Biochemist: The site on General stress protein 18 mixes greasy side chains with acidic ones, spread over a helix, strands and loops. How does a binder cover the hydrocarbon without stranding charges that would rather stay in water? We start from a 91-residue minibinder.

Target: MTENANQNAPLTGKTVAFLATNGVEQVELTSPWEAVIAAGATPVLVSPESGTITAMQSDWDHGESFDVNTTVKDAKAEDFDGLVMPGGTLNADAMRVNKDAQAFVRAFFEQHKPVAAICHAPWTLIEAGVVEGRRLTSYPSLKTDLKNAGAQWVDEEVVVDNGLTTSRSPDDLDAFNAKVVEELSEGKHEDQTA

Starting binder: GRLKAAYVLLRYLQFALTAAQAKKYSPALTEVVVDLFMEDEKAAEWTKDKENRKKMAEKFKKFVKENEDIDPNSEEFKEKFRAFMKEVMSQ

Predicted structure:
């Protein structure tokens, strides 16, 4: 029992990577970011860009700009306890072809660490080669892509498969955030592999 | 509520840091901001204005640089950071 931790800090001492670039769906970055802060973790924005990235809101409107904490080229998965991948169509489309991002993502699976992805973010999981045989969800437009990549796609607000947490869209964020915190609190999953 | 406002402000502060600084400073920042916001409803009201959050983050970058030789986990740092926040919010 922890006296202070029960005041809702189950992630004290943990550092969480958020992988995003220009076009990230703003609420899919900020909502889980605030949730991990509330649980006691230190979130870190990792991006292919140095400097700043600009978010989108509902794919049509520019959102806020965010300072990047470290580039994906410089980041090392071993320095983080878990990974969160927000969506946004432009973000995910650019991210999925970035070789450094693919390698960074894959390293979390190789190290048995929790990974969470929402909306279009699973495009990058496909490219990283980590979805075959997994039960997961995503923004619905990725269903066929994920099935063709060997995943078992299901239409649920949150799916957890051996340390991989997935959700569909901003409406799922409450469930997504709760599972992100839960999975990070549990730590490594031996069955979480590339 | 007040906790939500605190976490929103913390997000602005944490984006202002490098990855190394975020790891080093975030526990102390979280403690002080949460404590302050739970004590003072005016802090939450002040934070509702996005320009105020941006102002805090900008001044915070300077604060960190000016206090880089102080252990962020020390009571000295926490007291200085609390005073810094109160001063910025009073402007």
């Amino acid at each position: 029992m922890t006296e202070n931790a029960n005041q809702n800090a189950p992630l004290t001492g943990k550092t969480v990577a958020f992988l995003a670039t220009n076009g990230v769906e703003q609420v899919e970055l900020t909502s889980p970011w605030e949730a991990v802060i509330a649980a006691g973790a230190t979130p870190v924005l990792v991006s292919p860009e140095s400097g700043t990235i600009t978010a989108m809101q509902s794919d049509w409107d520019h959102g806020e700009s965010f300072d990047v904490n470290t580039t994906v080229k410089d980041a090392k998965a071993e320095d983080f306890d878990g990974l969160v991948m927000p969506g946004g169509t432009l973000n995910a489309d650019a991210m999925r072809v970035n070789k450094d991002a693919q390698a960074f993502v894959r390293a979390f699976f190789e190290q048995h660490k929790p990974v969470a992805a929402i909306c279009h973010a699973p495009w990058t999981l496909i490219e990283a080669g980590v979805v075959e045989g997994r039960r997961l969800t995503s923004y619905p437009s990725l269903k066929t892509d994920l099935k063709n990549a060997g995943a078992q796609w299901v239409d649920e607000e949150v799916v957890v498969d051996n340390g991989l947490t997935t959700s569909r869209s901003p409406d799922d964020l409450d469930a997504f955030n709760a599972k992100v915190v839960e999975e990070l609190s549990e730590g490594k999953h031996e069955d979480q592999t590339a | 509520g007040r906790l939500k406002a605190a976490y929103v402000l913390l997000r602005y502060l944490q984006f202002a840091l490098t990855a190394a600084q975020a790891k080093k400073y975030s526990p102390a920042l979280t403690e002080v901001v949460v404590d302050l916001f739970m004590e003072d409803e005016k802090a939450a009201e002040w934070t509702k204005d996005k320009e105020n959050r941006k102002k805090m983050a900008e001044k915070f970058k300077k604060f960190v640089k000016e206090n880089e030789d102080i252990d962020p986990n020390s009571e000295e740092f926490k007291e200085k950071f609390r005073a810094f926040m109160k001063e910025v919010m009073s402007q």

Structural biologist: Binder helix 1 lies against the target's helical residues T30, W33, E34, I37 and A38, and reaches its strand residues L45 and F66 and its loop at N69. Every structure and outcome here is computed, and none is confirmed by experiment.

Biochemist: What comes of Y to D at position 7, R to L at position 11 and A to G at position 16, all in binder helix 1?

Structural biologist: Predicted affinity falls sharply, and no reliable pose emerges. Binder Y7 normally covers target E34, I37 and A38, while R11 forms a salt bridge with E34. Aspartate could repel that glutamate and glycine could loosen the helix, but the effects cannot be separated.

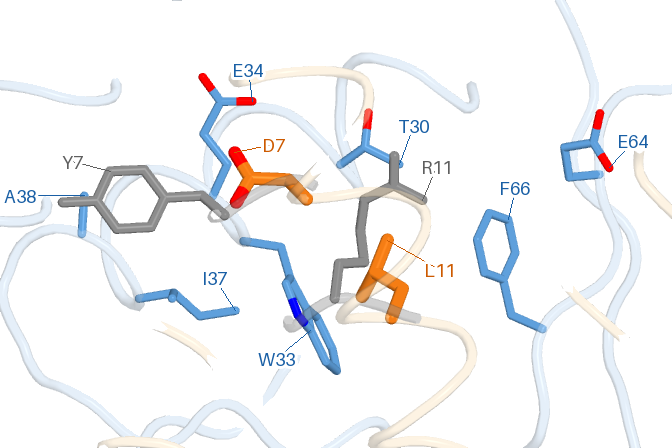
Binder R to L at position 11 and Y to D at position 7 near target W33, E34 and I37, with old side chains gray, new ones orange and target residues blue. Throughout, dashed lines are the polar contacts of just the one model drawn; the discussion ignores those that don't recur across predictions.

Biochemist: And K to N at position 4 with F to E at position 15?

Structural biologist: The pair is predicted to destabilize the complex severely, leaving its arrangement uncertain. Asparagine cannot keep binder K4's salt bridge to target E34. Glutamate brings charge where F15 sits against target W33, L45 and F66, probably a costly place to shed water.

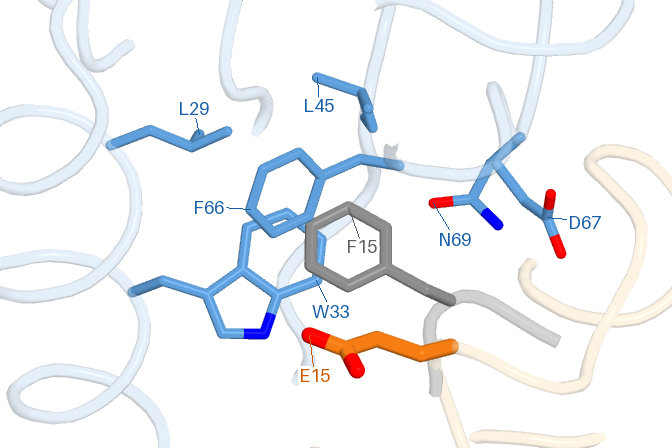
Binder F to E at position 15, with target W33, L45 and F66.

Biochemist: How about L to M at position 10 and, in helix 2, A to P at position 19?

Structural biologist: That design ranks far worse, with no dependable pose. Binder L10 touches target I37, and A19 shares a backbone hydrogen bond with target N69. Proline lacks an amide hydrogen and restricts the backbone, so it may disturb that pairing.

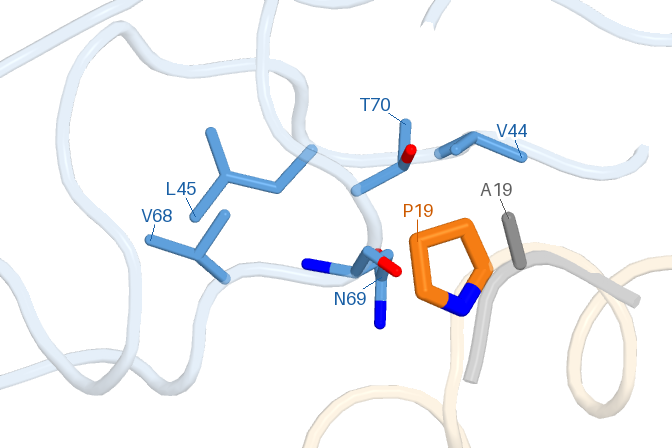
Binder A to P at position 19, overlaid on the earlier pose near target N69 and T70.

Biochemist: What about L to G at position 10 with L to F at position 17?

Structural biologist: It comes out far behind in the prediction and has no credible placement. Glycine removes the side chain covering target I37. Binder L17, in the loop after helix 1, makes a backbone hydrogen bond to target N69, which a bulky ring might shift.

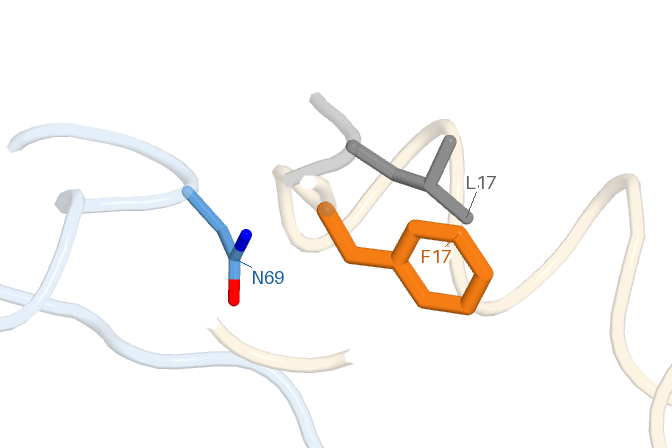
Binder L to F at position 17, overlaid on the earlier pose beside target N69.

Biochemist: Suppose we take V to S at position 8 and Q to T at position 14.

Structural biologist: Predicted affinity increases, and this becomes the working design. Binder position 8 only grazes target E34 either way. T14 retains the hydrogen bonds to target W33 and N69, and trades glutamine's contacts with I37 and P43 for packing against W33. The shorter side chain may fit the indole better, though serine could also contribute.

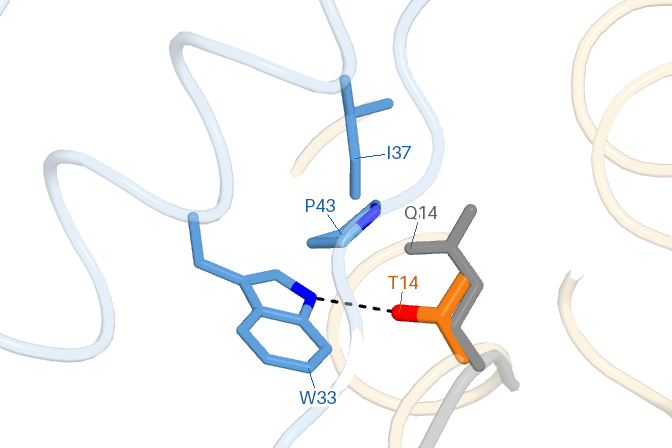
Binder Q to T at position 14, with target W33, I37 and P43.

Biochemist: On that background, F to M at position 15 and S to N at position 26?

Structural biologist: This ranks better, and both substitutions carry forward. Binder N26, in helix 2, adds hydrogen bonds to target T42 and the A41 backbone. M15 stays on target W33 and F66 but loses phenylalanine's contacts with L29, L45 and N69, and binder T14 loses its hydrogen bond to W33. The new polar contacts may outweigh those losses, or flexible methionine may simply settle more easily.

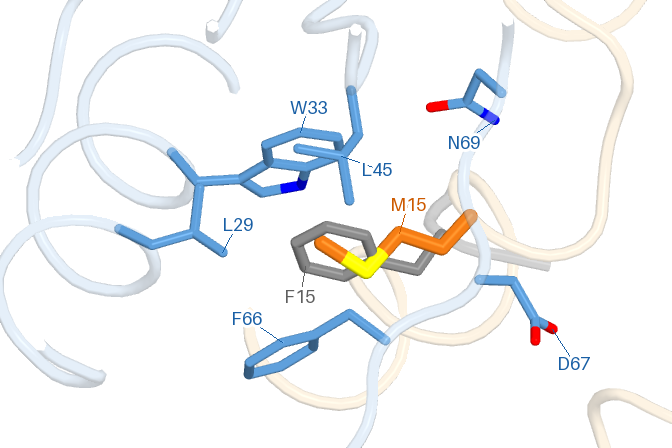
Binder F to M at position 15, with target L29, W33, L45 and F66.

Biochemist: What does R to L at position 11 do alone?

Structural biologist: It is predicted to stabilize the complex and joins the working design. Binder L11 gives up arginine's salt bridges to target E34 and E64, keeps T30 and W33, and gains F66. Elsewhere, binder R53 pairs with E64, while N26 loses its hydrogen bond to T42. Leucine seems to suit this aromatic patch better than a charged group, which also shifts suspicion toward its companions in the first design.

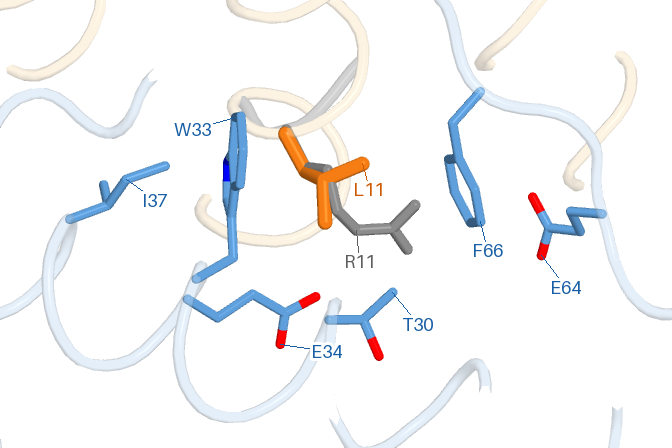
Binder R to L at position 11, with target T30, W33, E34, E64 and F66.

Biochemist: Then L to M at position 11, A to Y at position 16 and T to Q at position 18?

Structural biologist: Predicted affinity drops steeply, and the binder cannot be placed with confidence. Methionine may fit target W33 and F66 less well than leucine. Binder A16 and T18 only brush target D67 and N69, so their contacts explain little, though tyrosine might crowd that edge.

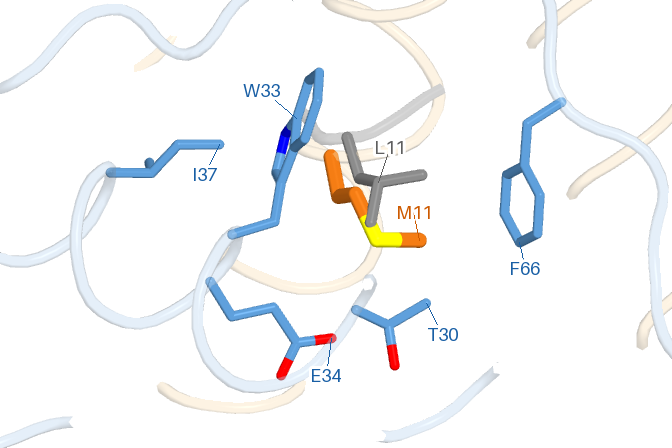
Binder L to M at position 11, with target T30, W33 and F66.

Biochemist: How do L to Y at position 10 and Y to F at position 12 fare?

Structural biologist: They rank far worse, without a trustworthy pose. Phenylalanine lacks the hydroxyl that binder Y12 offers target E64 for hydrogen bonding, and a ring at position 10 may be too large against target I37.

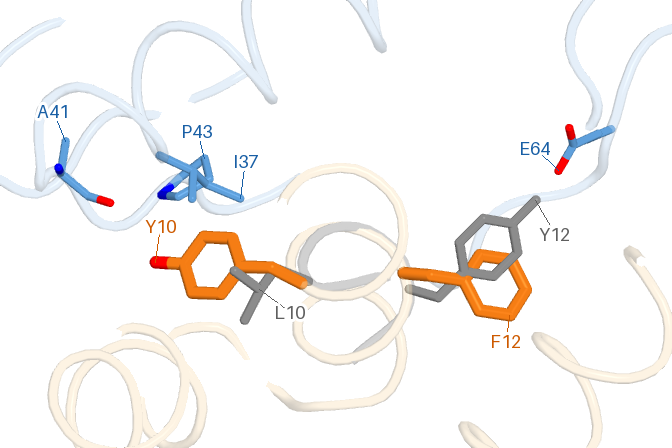
Binder Y to F at position 12 and L to Y at position 10, overlaid on the earlier pose near target I37 and E64.

Biochemist: And Y to F at position 12 with T to I at position 18?

Structural biologist: Again the design comes out far behind in the prediction, its pose unresolved. The shared substitution points toward the hydroxyl facing target E64, but isoleucine in the binder's loop could do its own damage.

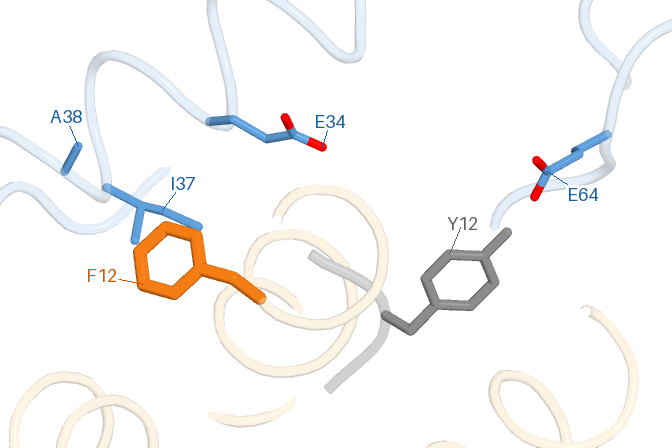
Binder Y to F at position 12, overlaid on the earlier pose near target E64.

Biochemist: What about A to L at position 16 and L to T at position 17?

Structural biologist: Predicted affinity decreases greatly, and no convincing complex forms. Leucine adds bulk beside target D67, while branched threonine might alter the binder backbone that bonds to target N69. Neither explanation is isolated.

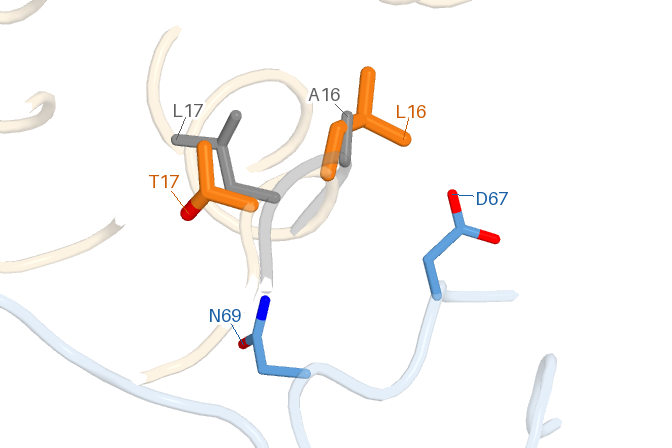
Binder L to T at position 17 and A to L at position 16, with target D67 and N69.

Biochemist: Consider Y to F at position 7 with L to R at position 11.

Structural biologist: That ranks far worse, although a pose survives. Binder R11 regains its salt bridge to target E34 but loses F66, and F7 keeps I37 and A38 while leaving E34. The binder's K4 and R53 salt bridges disappear, though T14 gains target P43 and N26 bonds to T42 again. This fits the earlier preference for leucine, with the missing hydroxyl possibly adding to the cost.

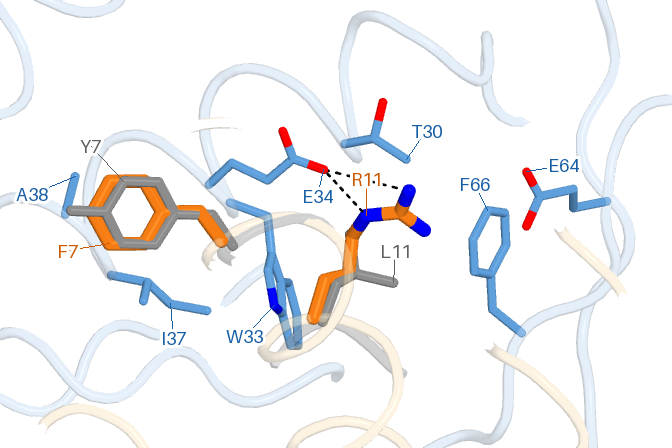
Binder L to R at position 11 and Y to F at position 7, with target W33, E34, I37 and F66.

Biochemist: And L to I at position 11 with A to F at position 16?

Structural biologist: These are predicted to destabilize the complex badly, leaving no reliable pose. Isoleucine branches closer to the backbone and may meet target W33 and F66 awkwardly. But binder position 16 also grows again, so leucine's exact shape may not be the issue.

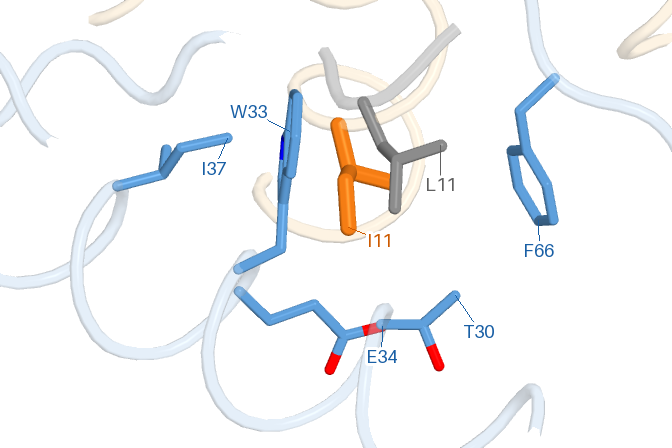
Binder L to I at position 11, with target T30, W33 and F66.

Biochemist: What of K to V at position 50, E to P at position 75 and K to L at position 86?

Structural biologist: Predicted affinity rises, and all three enter the working design. In binder helix 4, V50 rests against target E64, which lysine by now hardly reaches. Positions 75 and 86, in helix 5, make no lasting target contact before or after. They might act through the fold, so valine cannot take sole credit.

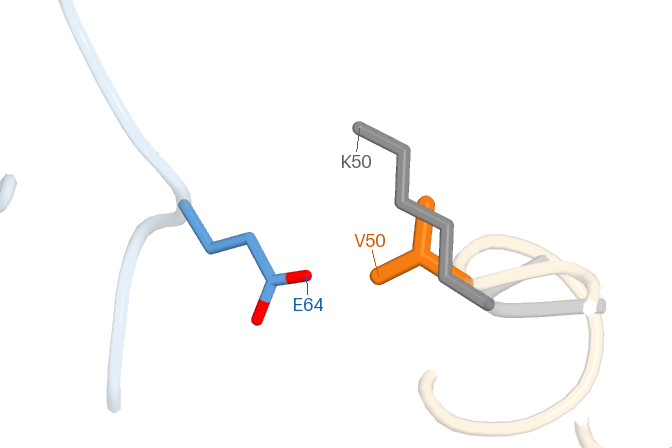
Binder K to V at position 50, beside target E64.

Biochemist: How about Y to W at position 7, S to M at position 8 and M to E at position 15?

Structural biologist: The design ranks far worse and lacks a confident placement. Binder M15 now touches target W33, L45, F66 and D67, so glutamate would face hydrocarbon and another acid. That echoes the earlier glutamate design, although the larger residues near target E34 may also interfere.

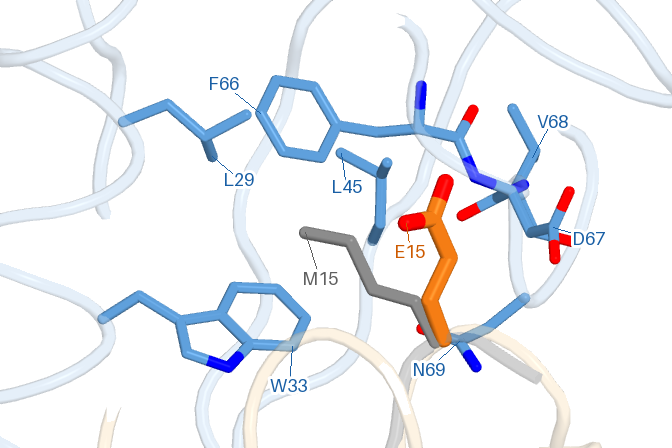
Binder M to E at position 15, overlaid on the earlier pose near target W33, L45, F66 and D67.

Biochemist: Just A to S at position 19?

Structural biologist: Predicted affinity is essentially unchanged, so alanine stays. Both small side chains lie against target T70, and the hydroxyl adds no evident contact.

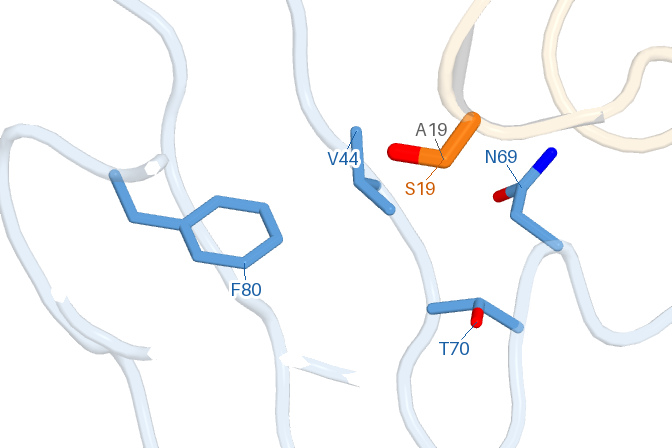
Binder A to S at position 19, near target N69 and T70.

Biochemist: And L to M at position 10 by itself?

Structural biologist: It comes out level in the prediction, and leucine remains. Either flexible hydrophobic side chain covers target I37. That makes proline the likelier culprit in their earlier pairing, although the background differs.

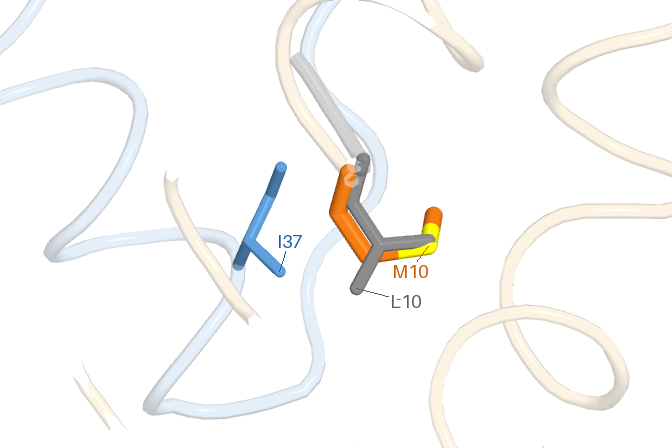
Binder L to M at position 10, against target I37.

Biochemist: What about Y to K at position 7, A to F at position 19 and N to S at position 26?

Structural biologist: Predicted affinity falls a long way. Binder K7 touches target E34 and A38 but loses I37. F19 leaves T70 for target T15, V44, D79 and F80, while S26 stays on T42. Binder T14 gains target P43, and M15 loses D67. The ring's new contacts evidently fail to compensate, perhaps because it sits beside an acid or because I37 is less covered.

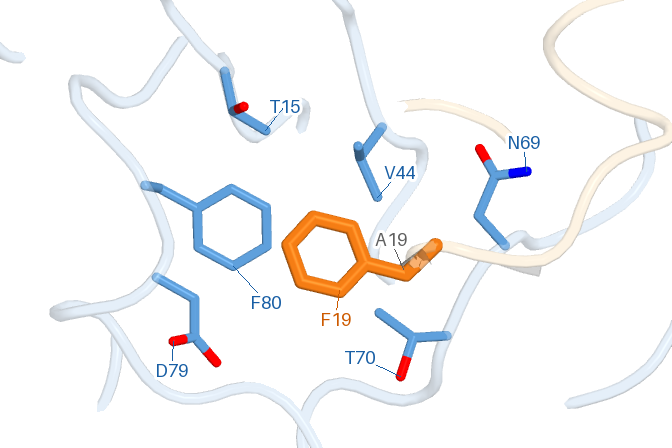
Binder A to F at position 19, with target T15, V44, T70, D79 and F80.

Biochemist: Which design leads overall?

Structural biologist: The one carrying S8, L11, T14, M15, N26, V50, P75 and L86. It ranks far better than the start, with a confidently predicted interface.

Final binder: GRLKAAYSLLLYLTMALTAAQAKKYNPALTEVVVDLFMEDEKAAEWTKDVENRKKMAEKFKKFVKENEDIDPNSPEFKEKFRAFMLEVMSQ

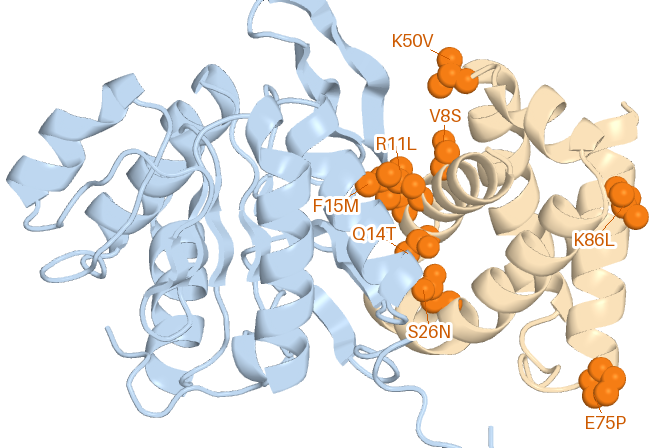
The whole final complex, with the target pale blue, the binder pale orange and side chains that differ from the start as orange spheres.

Biochemist: So what does this target want from a binder?

Structural biologist: The predictions favor a hydrophobic center, with binder L11 and M15 on target W33 and F66, T14 beside W33, Y7 across I37 and A38, and leucine or methionine at position 10. Around it, binder K4 and K61 pair with target E34 and D67, N26 meets T42, V50 meets E64, and the backbone at positions 14 and 17 bonds to N69. Tyrosine looks safer than phenylalanine at position 12, though it ends up against target F66 without its E64 hydrogen bond.

The clearest preference is leucine over arginine at binder position 11, even at the cost of salt bridges. More tentatively, since the evidence comes from combined substitutions, the predictions favor keeping A16 and L17, keeping position 19 small and free of proline, and avoiding charge at positions 7 and 15.